# An antibody Fv against a rhodanese domain

The site on this rhodanese domain-containing protein, from a viral metagenome, posed a mixed chemical problem. Small nonpolar side chains lay among hydroxyls, amides and charges, so a binder had to cover greasy surface while compensating polar groups for the water they lost.

Target sequence: MLSGWFEKPINRIGFEDMKYAIEHSSQYLLINTLPASEQRCLIKNTLPCAVEETAINEKITQLQLRKCCIIVYGRNAADATADKKYKQLTTLGFTNVYIYAGGLFEWLLLQDVYGNSEFPTTEKELDILKYRAAKQFDIPRIGF

Starting Fv: VH: DVQLQESGPSLVKPSQTLSLTCSVTGDPIDAVRWSWIRKFPGNRLEYMGFVSYDGQRYYNPSLKSRISITRDTSKNQYYLDLNSVTTEDTATYYCANMPNDYWGQGTLVTVSA VL: DIVLTQSPATLSVTPGNSVSLSCRASQSIKALLHWYQQKSHESPRLLIKYASVDMSGIPSRFSGSGSGTDFTLSINSVETEDFGMYFCQQGKKKPYTFGGGTKLEIK

The predicted pose of the binder on its target:
């Protein structure tokens, strides 16, 4: 109970900070929480999932927990898997962990408006709506 | 802002020990492992080994017991000693951090009688 | 030791054209592959880390791809400053090893 009163708020960032981090990839680890089947289209410079454990363990053994900056993002703003990953990383001792709150969905919407050069991804994704938050109300499916 | 520079002799005789120093300047905020890499004539690169911040060491088995990598944290320097050299050890020697984001300028060492 | 085989050994290209450089590992290294550029009389410069993560300050025309055993460095619209040697390096298993290099030269 008392630990919840003193728990630090989750560090959340917007797309401007994400753009900065992509251009400074030497200083930031970019980690996604999308399912293993959805790794084709990611925000540029996202760490490949296959090396994630190795890269994190390397930072631990190099005593960089207080210096390393990590940005986590999920599918969209409602994706709790990003919050879970954030908590795992802070529990491991990383002090500079952030959530890009808009996730891949926001990034792809911005890419559709401003172009790939402004919001780069590893591959092109035409079905942007597949990343939208799950509906909660009984609403007819959006169709053509 | 980290800079690395190799120093040491450019000529070493066979059977002697090749000794090099890497001097580190700037703020080494992410450099816990310090490596030696060499480039032979013909553009072949070989990873020689490292010393880490906590004193852990790794040496390439191809160098067997000929290699020693040490450090002096008070001088912000680390060292390579390669014993019993032959002409096959002629190469450009680089110090670098691990993962090799920062490299020294390299120093050519020729092993010749 | 993990052997990295780079091909081709030499790649001649006219500036403005695009090229791909290959690196093949003798066993899976997941995405623990790094790409370096080395110009005459210079130190290696890290371009791509973990197969696909470009380093700060690297021109956007460089990109890396691959996982497992097959890796590619792509240079879109080659510029005159891109000519030189390119090496891949694996960080999966000690001793860490380098490929034999690809020389990129003007056609």
């Amino acid at each position: 109970m008392l630990s919840g009163w003193f728990e630090k708020p989750i560090n959340r960032i917007g797309f401007e900070d994400m753009k900065y981090a992509i251009e400074h990839s030497s200083q930031y680890l970019l980690i996604n929480t999308l399912p293993a089947s959805e790794q084709r289209c990611l925000i540029k410079n996202t760490l490949p999932c296959a090396v994630e454990e190795t890269a994190i363990n390397e930072k631990i053994t190099q005593l960089q927990l207080r210096k390393c900056c990590i940005i986590v993002y999920g599918r969209n703003a409602a994706d709790a898997t990003a919050d879970k990953k954030y908590k795992q990383l802070t529990t491991l001792g990383f002090t500079n962990v952030y959530i890009y709150a808009g996730g891949l969905f926001e990034w792809l919407l911005l890419q559709d408006v401003y172009g790939n050069s402004e919001f780069p991804t590893t591959e092109k994704e035409l079905d942007i709506l597949k990343y939208r938050a799950a509906k909660q109300f009984d609403i007819p499916r959006i169709g053509f | 802002d980290v800079q690395l520079q190799e120093s040491g002799p450019s000529l070493v005789k066979p059977s002697q020990t090749l000794s090099l120093t890497c001097s580190v300047t700037g703020d080494p905020i992410d450099a816990v492992r310090w490596s030696w890499i060499r480039k032979f004539p013909g553009n072949r690169l070989e990873y020689m080994g490292f010393v880490s911040y906590d004193g852990q060491r790794y040496y390439n088995p191809s160098l067997k017991s000929r290699i020693s990598i040490t450090r002096d944290t008070s001088k912000n320097q680390y060292y390579l000693d390669l014993n019993s050299v032959t002409t096959e050890d002629t190469a450009t020697y680089y110090c670098a951090n691990m993962p090799n984001d920062y490299w020294g300028q390299g120093t050519l060492v020729t092993v010749s009688a | 030791d993990i052997v990295l085989t780079q091909s081709p050994a030499t790649l001649s290209v006219t500036p403005g054209n695009s090229v791909s450089l290959s690196c093949r590992a003798s066993q899976s290294i997941k995405a623990l592959l790094h790409w370096y550029q080395q110009k005459s009389h210079e130190s290696p410069r890290l371009l791509i880390k973990y197969a696909s993560v470009d380093m700060s300050g690297i021109p956007s025309r460089f990109s890396g791809s691959g996982s497992g055993t097959d890796f590619t460095l792509s240079i879109n619209s080659v510029e005159t400053e891109d000519f030189g040697m390119y090496f891949c390096q694996q960080g999966k298993k000690k001793p860490y090893t380098f490929g034999g290099g690809t020389k990129l030269e003007i056609k």

All structures and changes in binding described here were computed, not measured. Numbering runs sequentially along each chain. Binder residues carry VH or VL, and all others belong to the target. Each mutant was built on the best design so far, called the parent sequence.

## CDR-H1 and the light-chain loops

The first mutant combined VH Ile29Arg, VL Val53Tyr and VL Ser56Ala. VH Ile29 had no regular partner, VL Val53 rested on target Asn45, and VL Ser56 touched His24 while hydrogen-bonding to Ser25 and Ser26. Predicted affinity stood far below that of the parent sequence, which was kept. No reliable complex emerged; losing the serine hydroxyl or crowding Asn45 could have contributed.

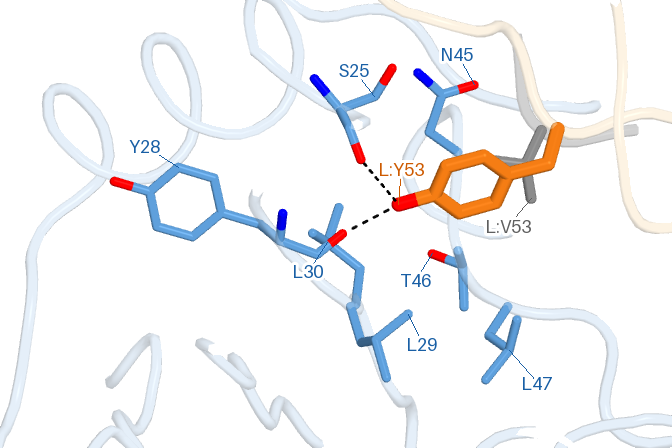
VL Val53Tyr is shown near target Asn45 and Leu47, with the old side chain gray, the new one orange and target residues blue. Dashes in these pictures mark polar contacts in a single prediction; only those that persist from model to model count as bonds in the text.

Next came VH Ile29Asp, VL Lys30Glu and VL Leu32Phe. The isoleucine lacked steady contacts, the lysine grazed target Ala50, and the leucine covered Val51 and Thr54. The modelled hold on the target was about unchanged, and the parent sequence stayed. VH Asp29 formed a salt bridge with Lys67, while both VL replacements kept the old contacts. Either the bridge was worth little or the other substitutions offset it.

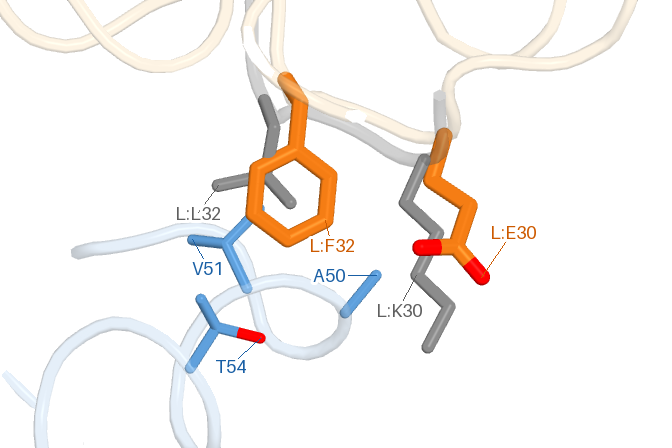
VL Leu32Phe and VL Lys30Glu are shown with target Ala50, Val51 and Thr54.

VH Ile29Leu and VH Ala31Arg, at positions without lasting contacts, accompanied VL Ser56Lys, at the serine bonded to target Ser25 and Ser26. In predicted binding, this was a large step backward. VH Leu29 found no partner, VH Arg31 brushed Gln62, and VL Lys56 touched His24 but made none of the serine's hydrogen bonds. Their loss was the likeliest cause.

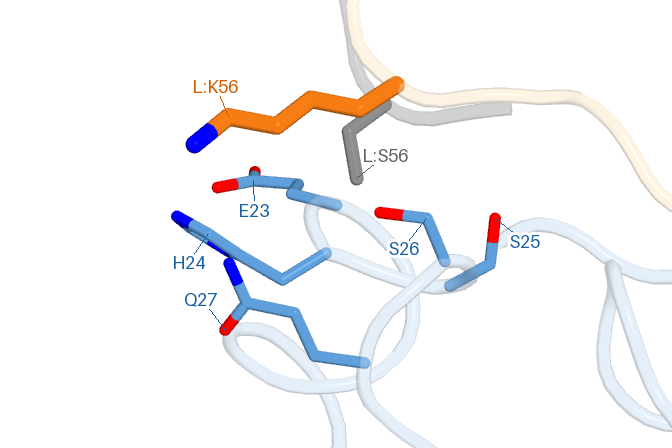
VL Ser56Lys is shown beside target His24, Ser25 and Ser26.

VH Arg33His replaced a residue skimming target Glu58 and Gln62, and VL Met55Leu one lying against Ser26. With both present, binding was expected to decrease sharply. The mutant could not be placed with confidence, leaving the drop unexplained.

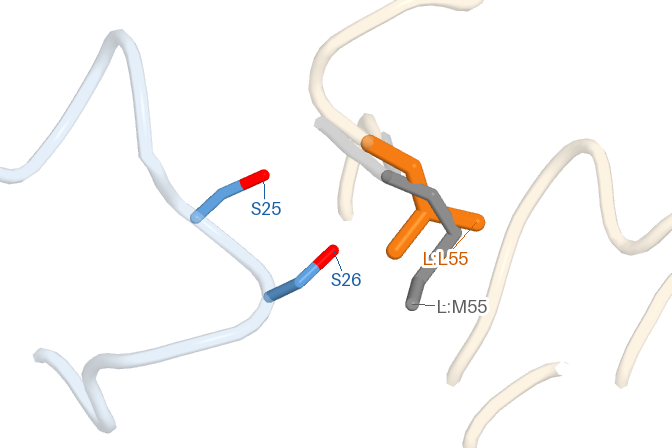
VL Met55Leu is shown with target Ser25 and Ser26.

## CDR-L2 and CDR-H2 at the target's loops

Still on the starting sequence, VH Ile29Asp was joined by VH Tyr53His and VL Asp54Leu. The tyrosine had leaned on target Leu63; the VL aspartate had paired with Lys44 and bonded through its backbone to Ser25 and Asn45. Computed affinity stood above that of the parent sequence, and all three were carried forward.

VH Asp29 just reached Lys67, VH His53 stayed on Leu63, and VL Leu54 kept the backbone bonds without the salt bridge. VL Ser56 gained a backbone hydrogen bond to Ser25. Exposed salt bridges often barely repay their desolvation cost, so a better-seated loop may have mattered more, although no substitution was tested alone.

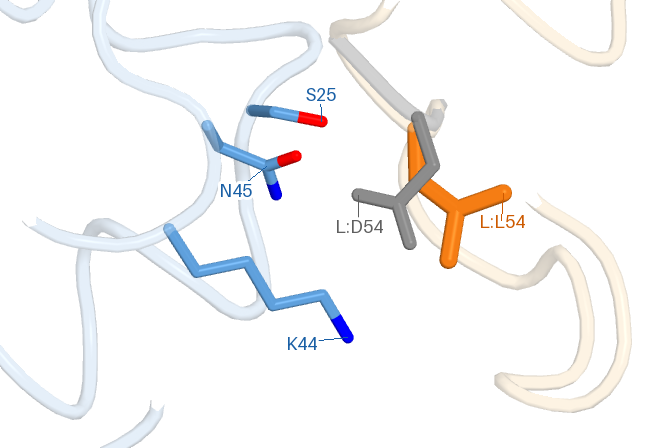
VL Asp54Leu is shown among target Ser25, Lys44 and Asn45.

VL Ala31Glu and VL Ser56Arg altered, respectively, a contact with target Pro48 and the bonds to Ser25 and Ser26. The predicted hold loosened greatly, and neither was kept. There was no trustworthy structure, but a third poor result on replacing VL Ser56 suggested that its small hydroxyl side chain suited this loop.

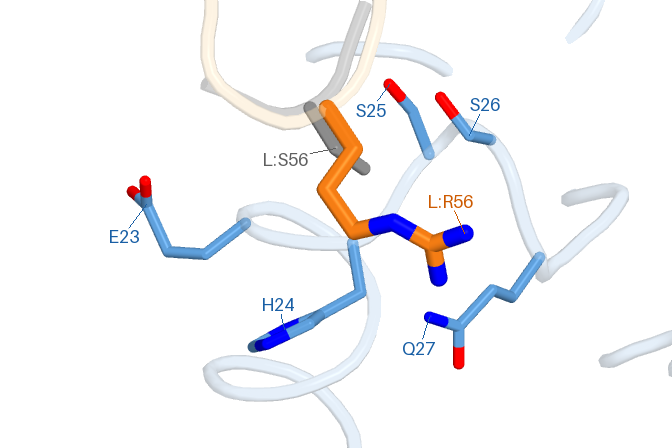
VL Ser56Arg, laid onto the earlier design's pose, is shown near target His24, Ser25 and Ser26.

## Around target Gln62 and across to VL

VH Ala31Gly trimmed a residue with no steady partner, while VH Val32Phe enlarged one resting on target Gln62. In modelled binding, the pair was an improvement and entered the parent sequence. VH Gly31 lightly touched Gln62 and Leu63, VH Phe32 grazed Gln62 and Gln64, and VH Asp30 lost a backbone hydrogen bond to Gln64. These contacts did not explain the gain; glycine may have let the loop settle differently.

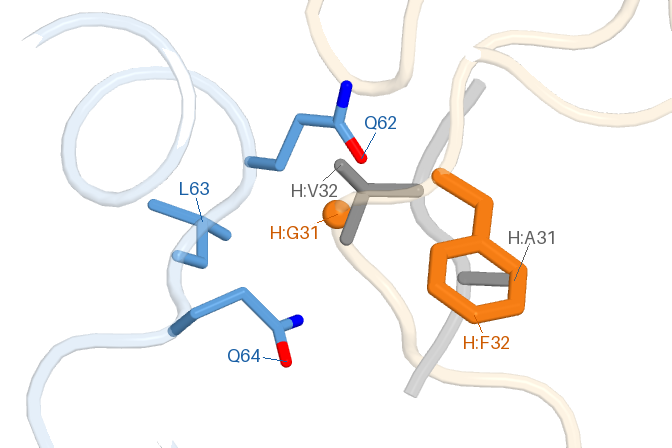
VH Val32Phe and VH Ala31Gly are shown with target Gln62, Leu63 and Gln64.

The next mutant carried VH Asp29Glu, VH Gly31Phe and VL Leu32Glu. By then the aspartate engaged target Gln64 and Lys67, the glycine skimmed Gln62 and Leu63, and the leucine still covered Val51 and Thr54. Binding was expected to decrease relative to the parent sequence. VH Glu29 scarcely reached Lys67, and VH Phe31 had no stable contact. VL Glu32 added a hydrogen bond to Thr54 and VH Phe32 settled on Gln62, but the lost aspartate bonds and a charge against nonpolar Val51 plausibly outweighed these gains.

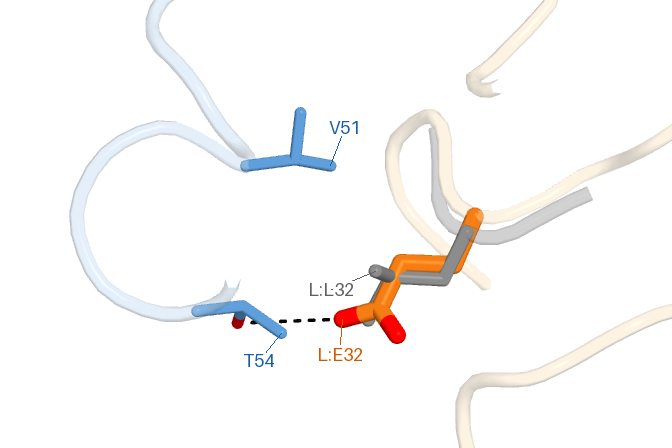
VL Leu32Glu is shown against target Val51 and Thr54.

VH Gly31Ala, VH His53Tyr and VL Leu54Asp restored three starting residues. The glycine had bordered target Gln62 and Leu63, the histidine had touched Leu63 and hydrogen-bonded to the Thr61 backbone, and the leucine's backbone had bonded to Ser25 and Asn45. Predicted affinity fell far below that of the parent sequence. The Lys44 salt bridge returned, but VH Ala31 lacked contacts, the Thr61 bond disappeared, and VL Ser56 lost its backbone bond to Ser25. The bridge apparently could not compensate.

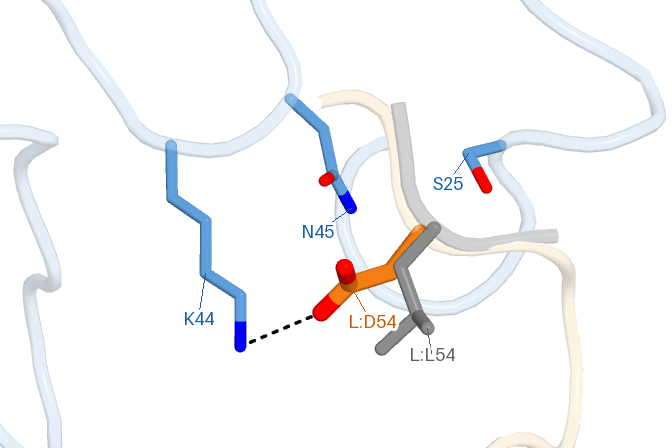
VL Leu54Asp is shown with target Ser25, Lys44 and Asn45.

## The helix at target Glu58

VH Arg33Asn, VH Ser52Ala and VH Pro99Glu came together. The arginine had only brushed target Thr61 and the proline Gln62, while the serine had no consistent contact. The computed hold tightened, making this mutant the parent sequence. VH Asn33 lay against Gln62, VH Glu99 hydrogen-bonded to it and pressed on Glu58, and VH Ala52 remained unengaged. VL Lys30 also closed onto Ala50. Better engagement of Gln62 may have outweighed repulsion between the two glutamates.

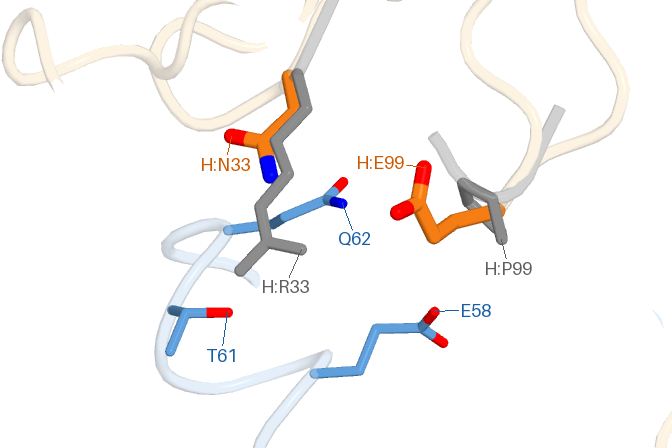
VH Pro99Glu and VH Arg33Asn are shown with target Glu58, Thr61 and Gln62.

VH Asn33Arg and VL Leu32Phe changed the asparagine on target Gln62 and the leucine over Val51 and Thr54. For predicted binding, this was a major step backward. VL Phe32 kept those contacts and VH Arg33 formed a salt bridge with Glu58, but VH Glu99 lost its packing there, VL Tyr50 its Glu58 hydrogen bond, and VH His53 its Thr61 bond. Since an earlier mutant had tolerated the phenylalanine, disruption by the arginine seemed more likely.

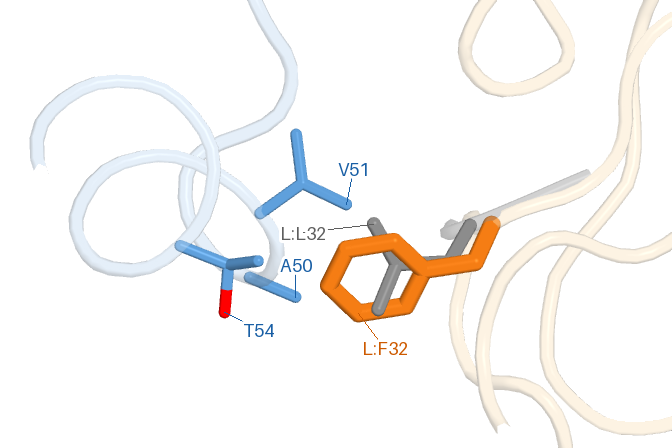
VL Leu32Phe is shown beside target Ala50, Val51 and Thr54.

## CDR-L2 and the heavy-chain loops

VH Gly31Ala was paired with VL Leu54Phe. The glycine had skirted target Thr61, Gln62 and Leu63, and the leucine had made backbone bonds to Ser25 and Asn45. With this mutant, binding was expected to decrease. VL Phe54 kept those bonds and lay on Lys44 and Asn45, while VH Ala31 made only glancing contacts. However, VH Asn33, VH Glu99 and VL Lys30 lost their packing against Gln62, Glu58 and Ala50, respectively. The added bulk may have shifted the Fv.

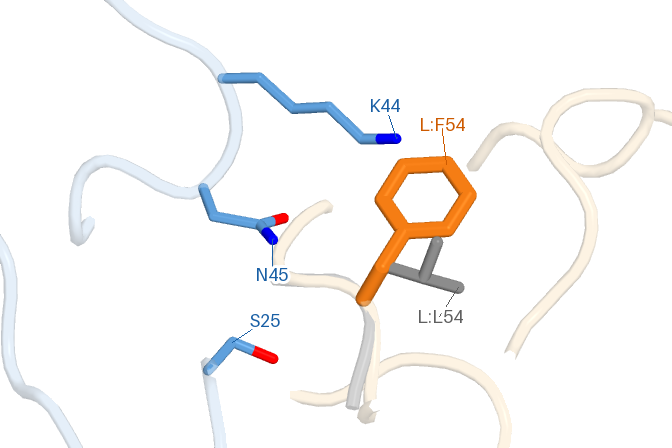
VL Leu54Phe is shown near target Ser25, Lys44 and Asn45.

Another mutant combined VH Asp29Ser, VH Asn100Phe and VL Tyr50Gly. The aspartate had bonded to target Gln64 and Lys67, and the asparagine had grazed Gln62. The tyrosine had spanned Leu47, Pro48, Val51 and Ala55 while hydrogen-bonding to Glu58. Modelled affinity stood far below that of the parent sequence. No dependable pose was found, but removing so broad an aromatic contact was a plausible cause.

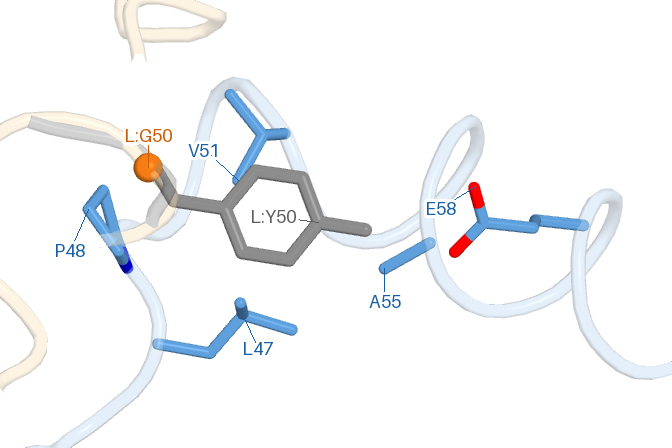
VL Tyr50Gly, laid onto the earlier design's pose, is shown with target Leu47, Pro48, Val51, Ala55 and Glu58.

VH His53Met, VL Lys30Tyr and VL Val53Gln replaced the histidine at target Thr61 and Leu63, the lysine on Ala50 and the valine on Asn45. The predicted hold loosened markedly. The mutant's placement was uncertain, so the cause was too, though methionine would be a poor substitute in the histidine's hydrogen bond.

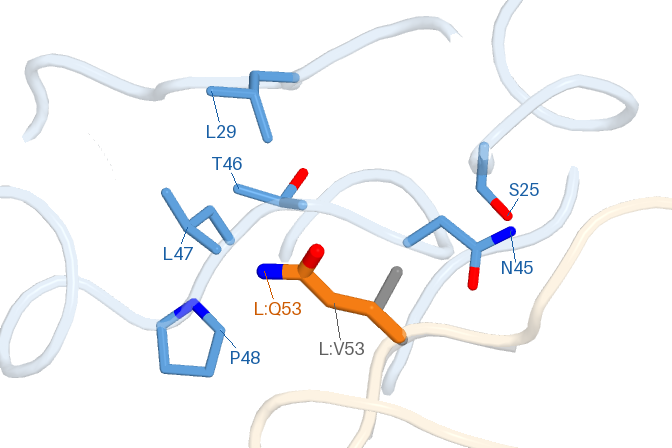
VL Val53Gln, laid onto the earlier design's pose, is shown near target Asn45, Thr46 and Leu47.

## What the target wants from a binder

The best design carried VH Ile29Asp, Ala31Gly, Val32Phe, Arg33Asn, Ser52Ala, Tyr53His and Pro99Glu, plus VL Asp54Leu. It had a confidently modelled interface and was predicted to bind far better than the start.

Final Fv: VH: DVQLQESGPSLVKPSQTLSLTCSVTGDPDDGFNWSWIRKFPGNRLEYMGFVAHDGQRYYNPSLKSRISITRDTSKNQYYLDLNSVTTEDTATYYCANMENDYWGQGTLVTVSA VL: DIVLTQSPATLSVTPGNSVSLSCRASQSIKALLHWYQQKSHESPRLLIKYASVLMSGIPSRFSGSGSGTDFTLSINSVETEDFGMYFCQQGKKKPYTFGGGTKLEIK

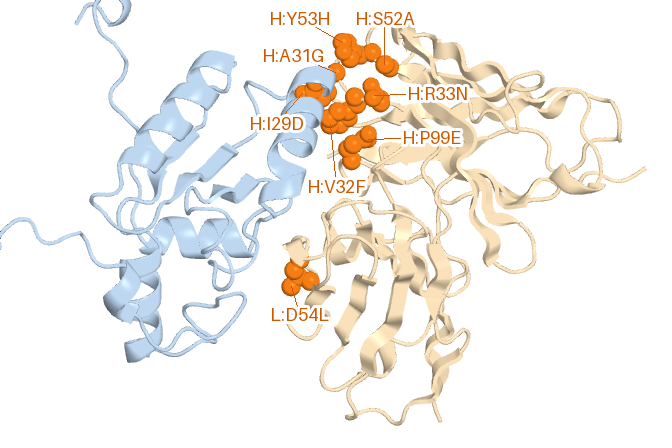
The whole final complex is shown with the target pale blue, the binder pale orange and side chains that differ from the start as orange spheres.

On VL, the predictions favored a small hydroxyl at position 56 for target Ser25 and Ser26, tyrosine at 50 across the nonpolar patch, and leucine at 32 over Val51. They also favored leucine at 54, where the backbone supplied the bonds. Framework VL Lys49 paired with Glu58.

On VH, they favored a short acid at 29 for Gln64 and Lys67, glycine at 31, histidine at 53 for Thr61 and Leu63, and asparagine at 33 with glutamate at 99 around Gln62.

Because substitutions came in groups, each preference remained an inference. The predictions argued against replacing VL Ser56, stripping VL Tyr50, enlarging VH Gly31, or gaining a salt bridge to Lys44 or Glu58 at the expense of existing hydrogen bonds.